The target is a putative ester cyclase from bacteria.

Target sequence: MSDANEARIRQLYEAVNAKDLATIEGYGAEYSEWLDVPFNFTSRGVRAIIDPWKSWFDIFPDATCEVQTLVALGDHVVAQGIGRGTHLGTFHSPAGVIEPTGARMQVNFCDVYRLRDGKIERADSYFDFYGLMQQLTPAAVAA

Starting binder sequence: MSKKEKVKSMSKEELREFLREYLEENGFTEEAKSDAAELFYAHLVEHGEPIPFNLAYYLERFVEE

The two are predicted to dock like this:
């Protein structure tokens, strides 16, 4: 069970890195929930898994995840690593609008998954939003 | 009354219809999405609701419901 769940989450990040949207979408079910922890914002339903990733790709079309730690126990999997991308899309964030800067960004993340019937029942995504903003706005602040 | 003030007093269903009509009338251009996102943001803040990471993306999901 946990070996299969570990492989499923490893495959998810491989699909993210390959921009294989169909595979990512396949992890969603009517019961699925995805929480962006920094904003306390939850996506629900069959699109709960694909929407968060597409929302990131909107801003960082080349985003990738380098998974550094992957631990599975029972129906839970924890994936910790570094997200990277290039700021090429307009970022309509809770902290304001940031026009494309072309900057490379690097974001530490830790995603906690609970799987059900081979799909994601719940994901809690912890990412370093403060660090991200510092990378995208230091020139505007410094100016 | 400004559009920002109007949207703050709307129910969620009224907001959805208003923003949908706004985007349909103005096309889904970057400028129209930016303006609608500001209105969406103003409503969310007024009502103490969580703000998504990518406001423009979830604005589009919201109006499609």
């Amino acid at each position: 069970m946990s070996d299969a769940n570990e492989a499923r989450i490893r495959q998810l990040y491989e699909a993210v890195n390959a921009k294989d949207l169909a595979t990512i979408e396949g992890y969603g079910a009517e019961y699925s929930e995805w929480l962006d922890v920094p904003f306390n914002f939850t996506s629900r339903g069959v699109r709960a898994i694909i929407d968060p990733w597409k929302s990131w790709f909107d801003i960082f079309p080349d985003a990738t995840c380098e998974v550094q730690t992957l631990v599975a126990l029972g129906d839970h999997v924890v994936a910790q690593g570094i997200g990277r991308g290039t700021h090429l899309g307009t970022f309509h964030s809770p902290a304001g609008v940031i026009e494309p800067t072309g900057a490379r960004m690097q974001v530490n993340f830790c995603d906690v998954y609970r799987l059900r019937d081979g799909k994601i029942e719940r994901a809690d995504s912890y990412f370093d939003f403060y660090g991200l903003m510092q990378q995208l706005t230091p020139a505007a602040v410094a100016a | 009354m400004s559009k920002k003030e109007k949207v703050k007093s709307m129910s969620k269903e009224e907001l959805r219809e208003f923003l949908r009509e706004y985007l349909e009338e103005n096309g889904f251009t970057e400028e129209a999405k930016s303006d609608a996102a500001e209105l969406f943001y103003a409503h969310l803040v007024e009502h103490g609701e969580p703000i998504p990471f990518n406001l423009a993306y979830y604005l589009e999901r919201f109006v499609e419901e």

None of these binders was made or tested, so all structures and binding effects are computed predictions.

Q: Briefly: the binder mutations T29→S/E38→Y and predicted binding?

A: They impair it. Binder position 29 stays away from the target, while Y38, in helix 3, gains contact with target V97 and a hydrogen bond to target E99. These contacts do not explain the decline. The starting binder remains the working design, on which each candidate is built and against which it is judged.

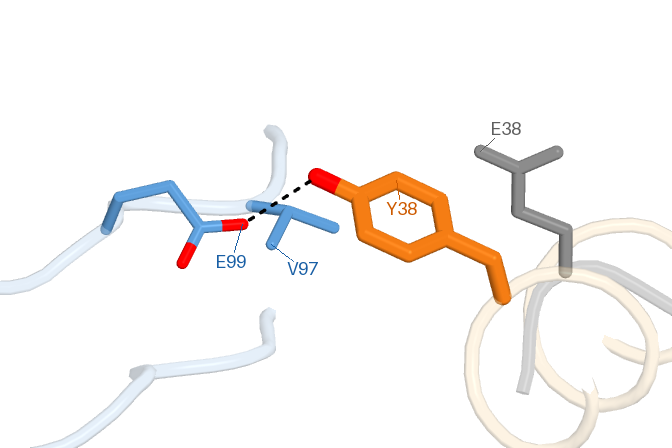
E38→Y is shown near target V97 and E99, with the old side chain gray, the new one orange and target residues blue. These views use one predicted model apiece and draw its polar contacts as dashes; the description keeps to bonds found in a majority of the models.

Q: For P50→D/F53→Y, in which direction does predicted binding move?

A: Sharply downward, and the candidate cannot be placed reliably. In the binder's loop, P50 lay against target N40 and F41, and F53 sat in a hydrophobic pocket formed by target F39, W56, I59, F91, F127, F129 and L132. Added charge or polarity may suit these surfaces poorly.

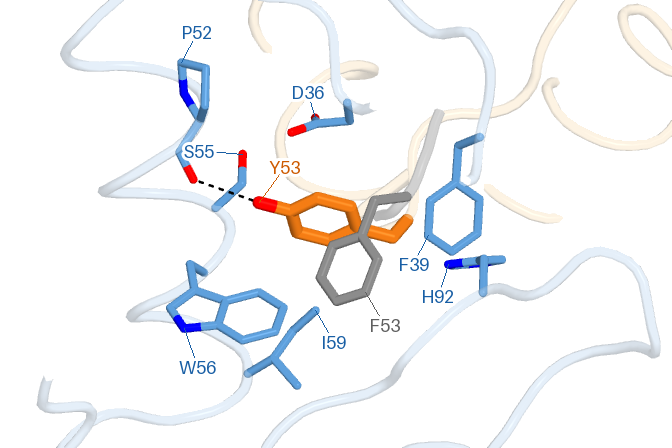
F53→Y is shown with target F39, S55, W56, I59 and neighbors.

Q: What impact does P52→L/R61→Y have on predicted binding strength?

A: It decreases greatly, leaving no trustworthy pose. Binder P52 rested on target F41, and its ring may hold the loop in shape. Binder R61, in helix 4, touched target D51 near the like-charged target R47. Either replacement could be responsible.

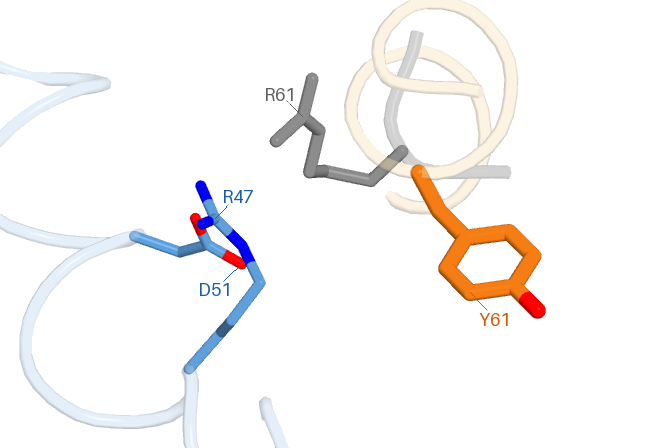
R61→Y is shown near target R47 and D51, with the candidate laid onto the earlier design's pose.

Q: What is your verdict on F53→P/Y58→E: a help, a hindrance or neither for predicted binding?

A: A major hindrance, and the binding mode becomes uncertain. Proline probably cannot fill the pocket as binder F53 did. Binder Y58 leaned on target F41 and D51 and hydrogen-bonded to target S43, whereas glutamate would bring a negative charge toward that aspartate.

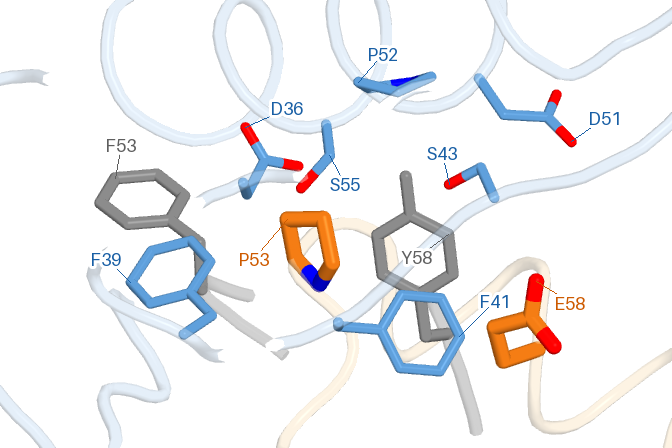
F53→P/Y58→E is shown with target F39, F41, S43, D51 and neighbors.

Q: Claim: I51→V/N54→D and the working design are predicted to bind about equally. True or false?

A: False; the candidate binds worse in the model. Binder V51 keeps the contact with target P94, which binder Y41 now also meets. Binder D54, however, loses the asparagine's hydrogen bonds to target D58 and the backbone of target S55. Its negative charge beside target D58 is a likely cost.

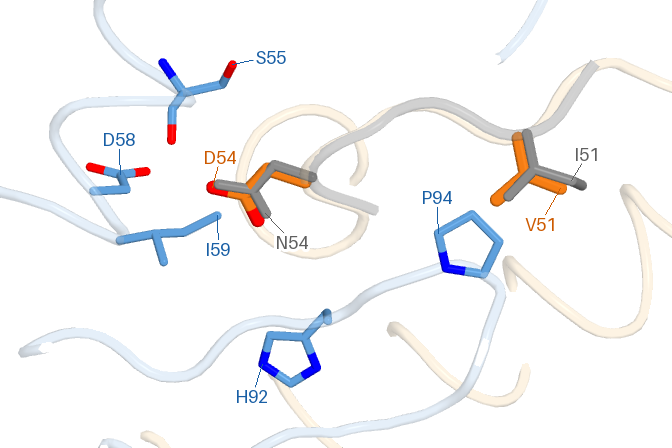
N54→D and I51→V are shown with target S55, D58, I59, H92 and P94.

Q: Briefly: S34→T/Y41→Q and predicted binding?

A: They improve it. Both helix 3 positions only grazed the target before. Now binder T34 hydrogen-bonds to target H92 and touches V97, while binder Q41 lies against target P94 and hydrogen-bonds to its backbone. This grip on the target's loop may outweigh binder F53 losing target F127, F129 and L132. The candidate becomes the working design.

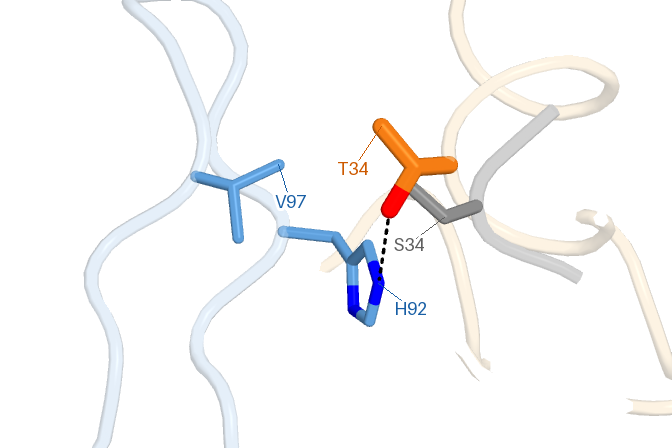
S34→T is shown with target H92 and V97.

Q: Which way does D35→V/L44→F move predicted binding?

A: Downward. Neither helix 3 position makes lasting contact with the target, before or after. Binder L55 gains target S93 and binder Y58 loses target S55, but these shifts offer no clear explanation.

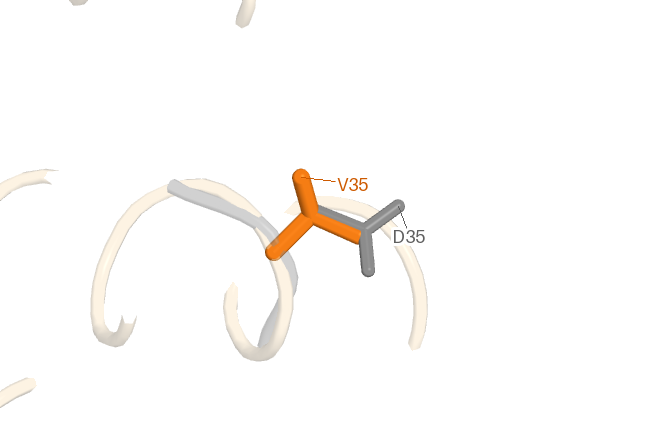
D35→V is shown with no target residue close enough to be drawn.

Q: How does E30→P/A56→N affect predicted binding strength?

A: It falls steeply, and no dependable pose emerges. Binder E30 only brushed target T90 and H92, while binder A56 sat against that histidine. Proline could disturb helix 3, or asparagine could be too large and polar for the alanine's place.

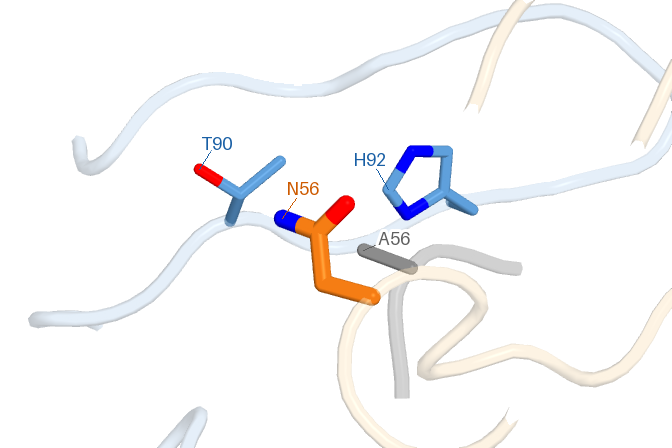
A56→N is shown with target T90 and H92.

Q: Is F53→N/N54→Y a help, a hindrance or neither for predicted binding?

A: A severe hindrance, with no reliable placement on the target. The swap puts a small polar amide where binder F53 met target F39, W56, I59 and F91. It also removes the amide that bonded to target S55 and D58. Both changes plausibly hurt.

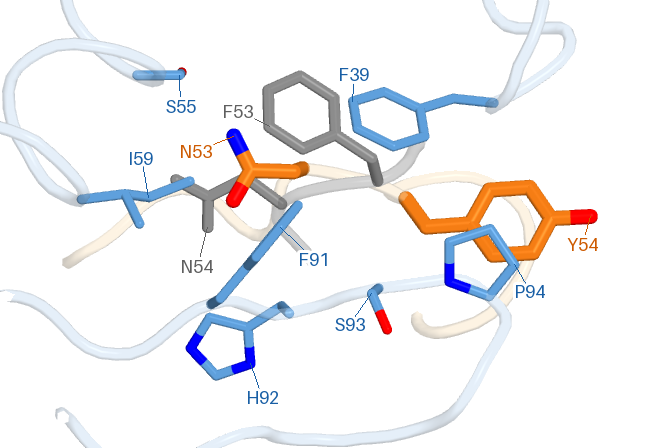
F53→N/N54→Y is shown with target F39, S55, I59, F91 and neighbors.

Q: Claim: N54→Q/R61→W leaves predicted binding about the same. True or false?

A: False; it is predicted to be far worse. Binder Q54 keeps the bond to target D58 but trades the backbone bond to target S55 for bonds to the backbone of target T90 and H92. Binder W61 touches target R47 but gives up the salt bridge that arginine makes with target D51 in the working design. The lost bonds may matter more than the new ones.

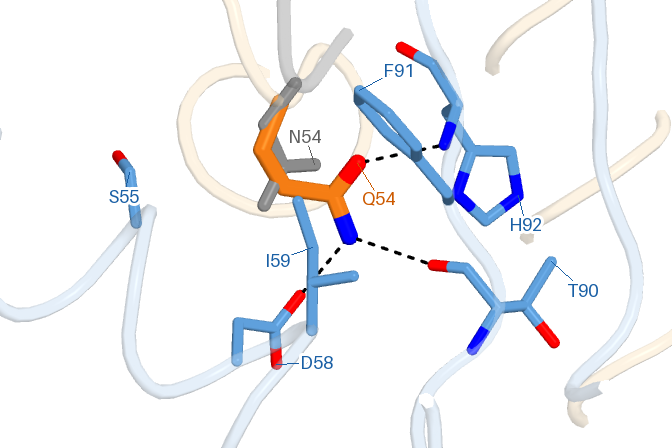
N54→Q is shown with target S55, D58, T90, H92 and neighbors.

Q: Briefly: E30→D/P50→M and predicted binding?

A: They impair it. Binder D30 turns a glancing contact into a hydrogen bond with target T90, and binder M50 touches target N40 and F41 as proline did. Binder Y58 loses target S55. The contacts explain little, though the loop may miss proline's rigidity.

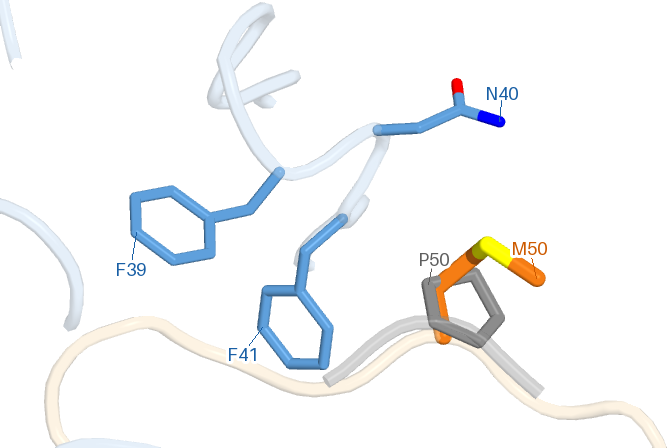
P50→M is shown with target F39, N40 and F41.

Q: For L55→Q/R61→W, what is the direction of any predicted change in binding?

A: Steeply downward, and the pose is left in doubt. Binder L55 lay against target H92, and their backbones shared a hydrogen bond. Glutamine could keep that bond in principle but offers less hydrophobic surface, while tryptophan again removes the charge that paired with target D51.

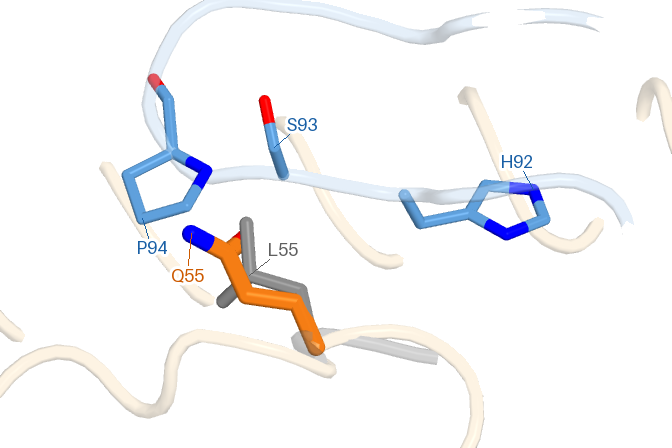
L55→Q is shown near target H92, S93 and P94, with the candidate laid onto the earlier design's pose.

Q: What is the impact of E38→Y/L59→A on predicted binding strength?

A: It increases. Where glutamate made no lasting contact, binder Y38 lies against target H92, G96 and V97 and hydrogen-bonds to the backbone of target S93, G96 and V97. Binder T34 and A37 also settle against target H92, while binder position 59 stays off the interface. E38→Y sat differently in the first candidate, so its value may depend on the accompanying residues. Both mutations enter the working design.

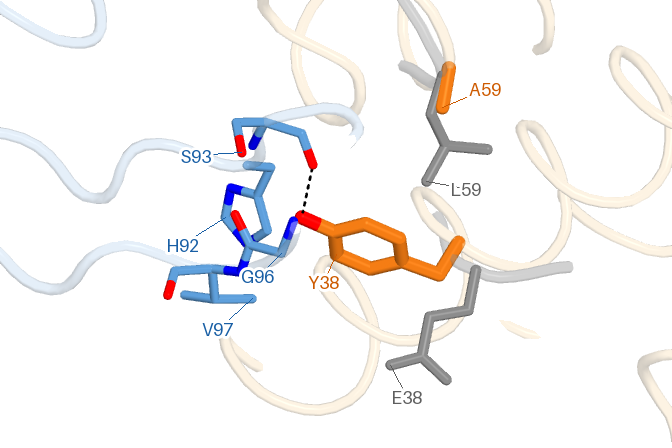
E38→Y/L59→A is shown with target H92, S93, G96 and V97.

Q: What is your verdict on A37→I/F53→L for predicted binding: help, hindrance or neither?

A: A large hindrance. Binder L53 stays in the pocket, exchanging target I59 for F129. Binder I37 still touches target H92, but binder T34 loses its hold on that histidine, and binder Y38 loses its bond to target V97. The bulkier isoleucine may crowd this patch, although leucine could also contribute.

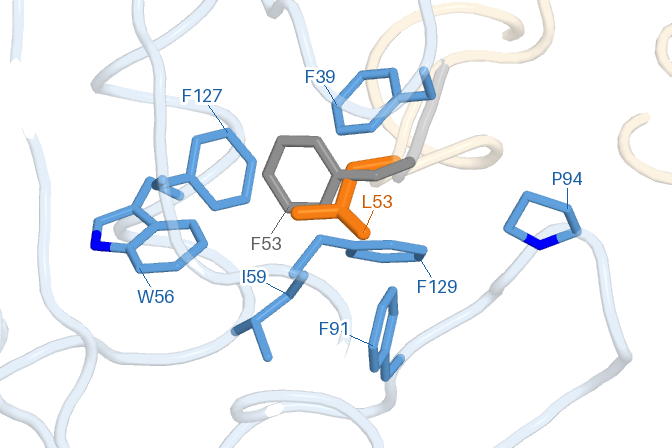
F53→L is shown with target F39, W56, F91, F129 and neighbors.

Q: Claim: F53→Y/A56→V and the working design are predicted to bind about equally. True or false?

A: False; the model has the candidate binding worse. Binder Y53 keeps the pocket contacts, adds target F127 and forms hydrogen bonds with target P52, S55 and H92. Yet binder V56 only skims target H92, and binder T34 and A37 lose it. Loosening around that histidine may outweigh the gains.

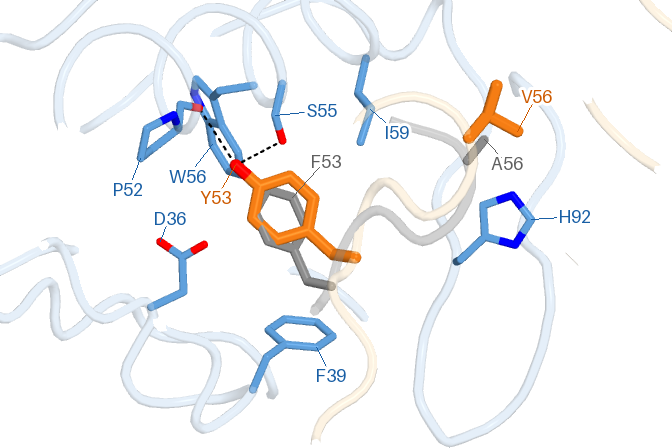
F53→Y/A56→V is shown with target P52, S55, W56, H92 and neighbors.

Q: Briefly: F53→I/Y58→W and predicted binding?

A: They impair it. Binder I53 touches the same target residues as leucine did. Binder W58 retains target F41, D51 and S55 and adds target P52, but loses the tyrosine's hydrogen bond to target S43. That loss, or a branched side chain fitting the pocket poorly, could account for the result.

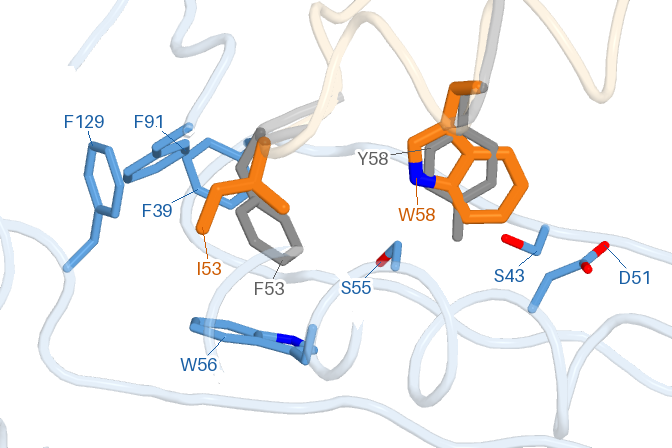
F53→I/Y58→W is shown with target F39, S43, D51, W56 and neighbors.

Q: In which direction does P52→H/F53→Y shift predicted binding?

A: Far downward. Binder H52 keeps target F41 and adds a hydrogen bond to target D36, while binder Y53 matches the phenylalanine's contacts. Elsewhere, binder A37 loses target H92 and binder Y38 loses target G96. Removing the proline may reshape the loop and unsettle helix 3, but the tyrosine remains a suspect too.

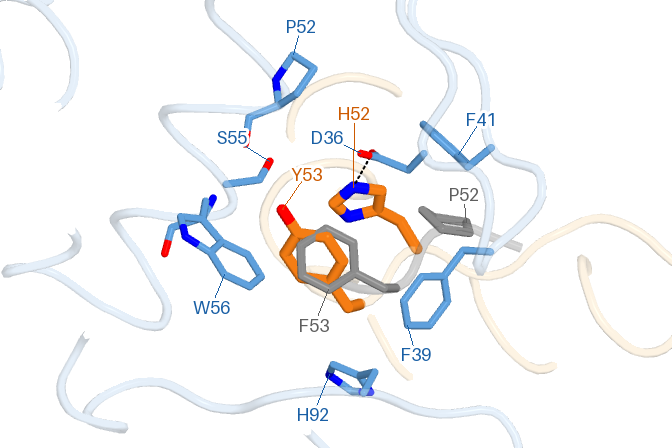
F53→Y/P52→H is shown with target D36, F39, F41, W56 and neighbors.

Q: What does I51→V/F53→M do to predicted binding strength?

A: It increases. Binder V51 preserves the contact with target P94. Binder M53 keeps target F39, W56 and F91, gives up I59 and reaches F127 and F129. A flexible, unbranched hydrophobic chain may fit this aromatic pocket especially well, though the valine could share the credit. This becomes the working design.

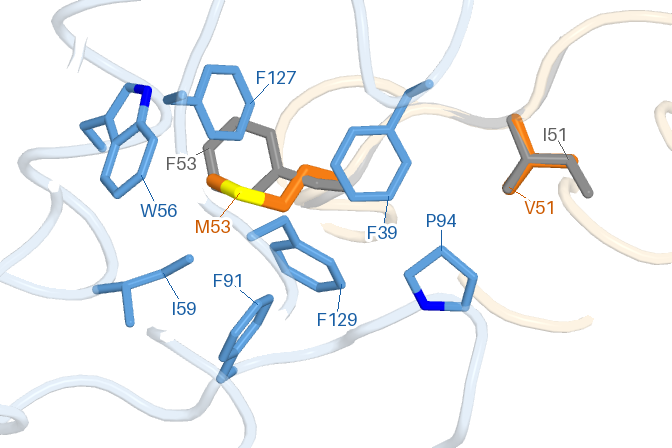
F53→M and I51→V are shown with target F39, W56, F91, P94, F127, F129 and I59.

Q: Is P52→M/L55→N a help, a hindrance or neither for predicted binding?

A: A serious hindrance, and no convincing pose is found. Binder P52 met target F41, and binder L55 met target H92. As with earlier replacements at these positions, the loop may need proline's stiffness, and the histidine may prefer a hydrophobic neighbor.

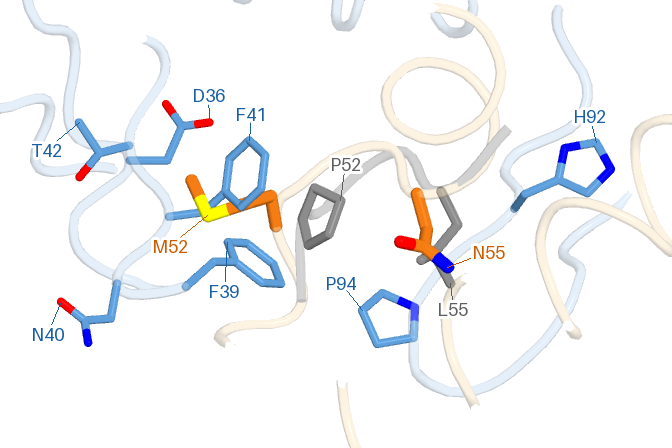
P52→M/L55→N is shown near target F41, H92 and neighbors, with the candidate laid onto the earlier design's pose.

The best design overall carries S34→T/E38→Y/Y41→Q/I51→V/F53→M/L59→A. It is predicted to bind far better than the starting binder, with a confidently modelled interface.

Final binder sequence: MSKKEKVKSMSKEELREFLREYLEENGFTEEAKTDAAYLFQAHLVEHGEPVPMNLAYYAERFVEE

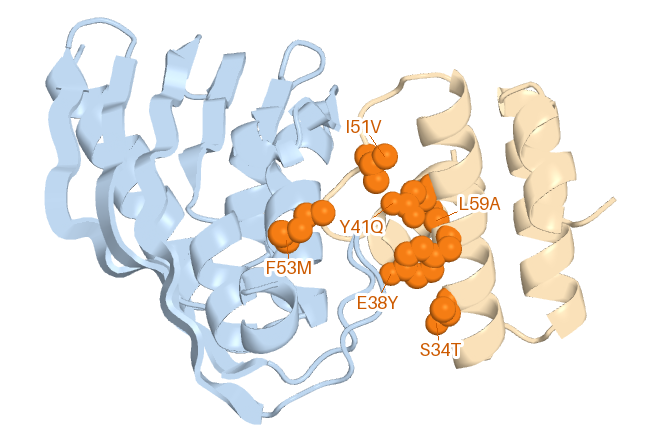
The whole final complex is shown with the target pale blue, the binder pale orange and side chains that differ from the start as orange spheres.

Because the mutations came in pairs, preferences at single positions are inferences. The predictions favor a hydrophobic side chain at binder position 53, in the pocket of target F39, W56, F91, F127 and F129. Methionine appears in the best design and phenylalanine also serves, whereas candidates with tyrosine, leucine, isoleucine, proline or asparagine all lose ground.

They also favor a close fit along the target loop from H92 to V97. Binder T34, Y38 and Q41 supply hydrogen bonds, the small A37 and A56 join L55 against target H92, and binder V51 covers target P94. On the other side, binder P50 and P52 rest on target F41, the short, neutral amide of binder N54 bonds to target S55 and D58, and binder Y57 and Y58 offer rings and hydroxyls to target D51 and S43. Binder R61 provides a positive charge beside target D51.

The predictions disfavor replacing either loop proline, enlarging binder positions 37 or 56, making position 55 polar, putting an aromatic residue at 61, or bringing acidic side chains toward target D51 and D58.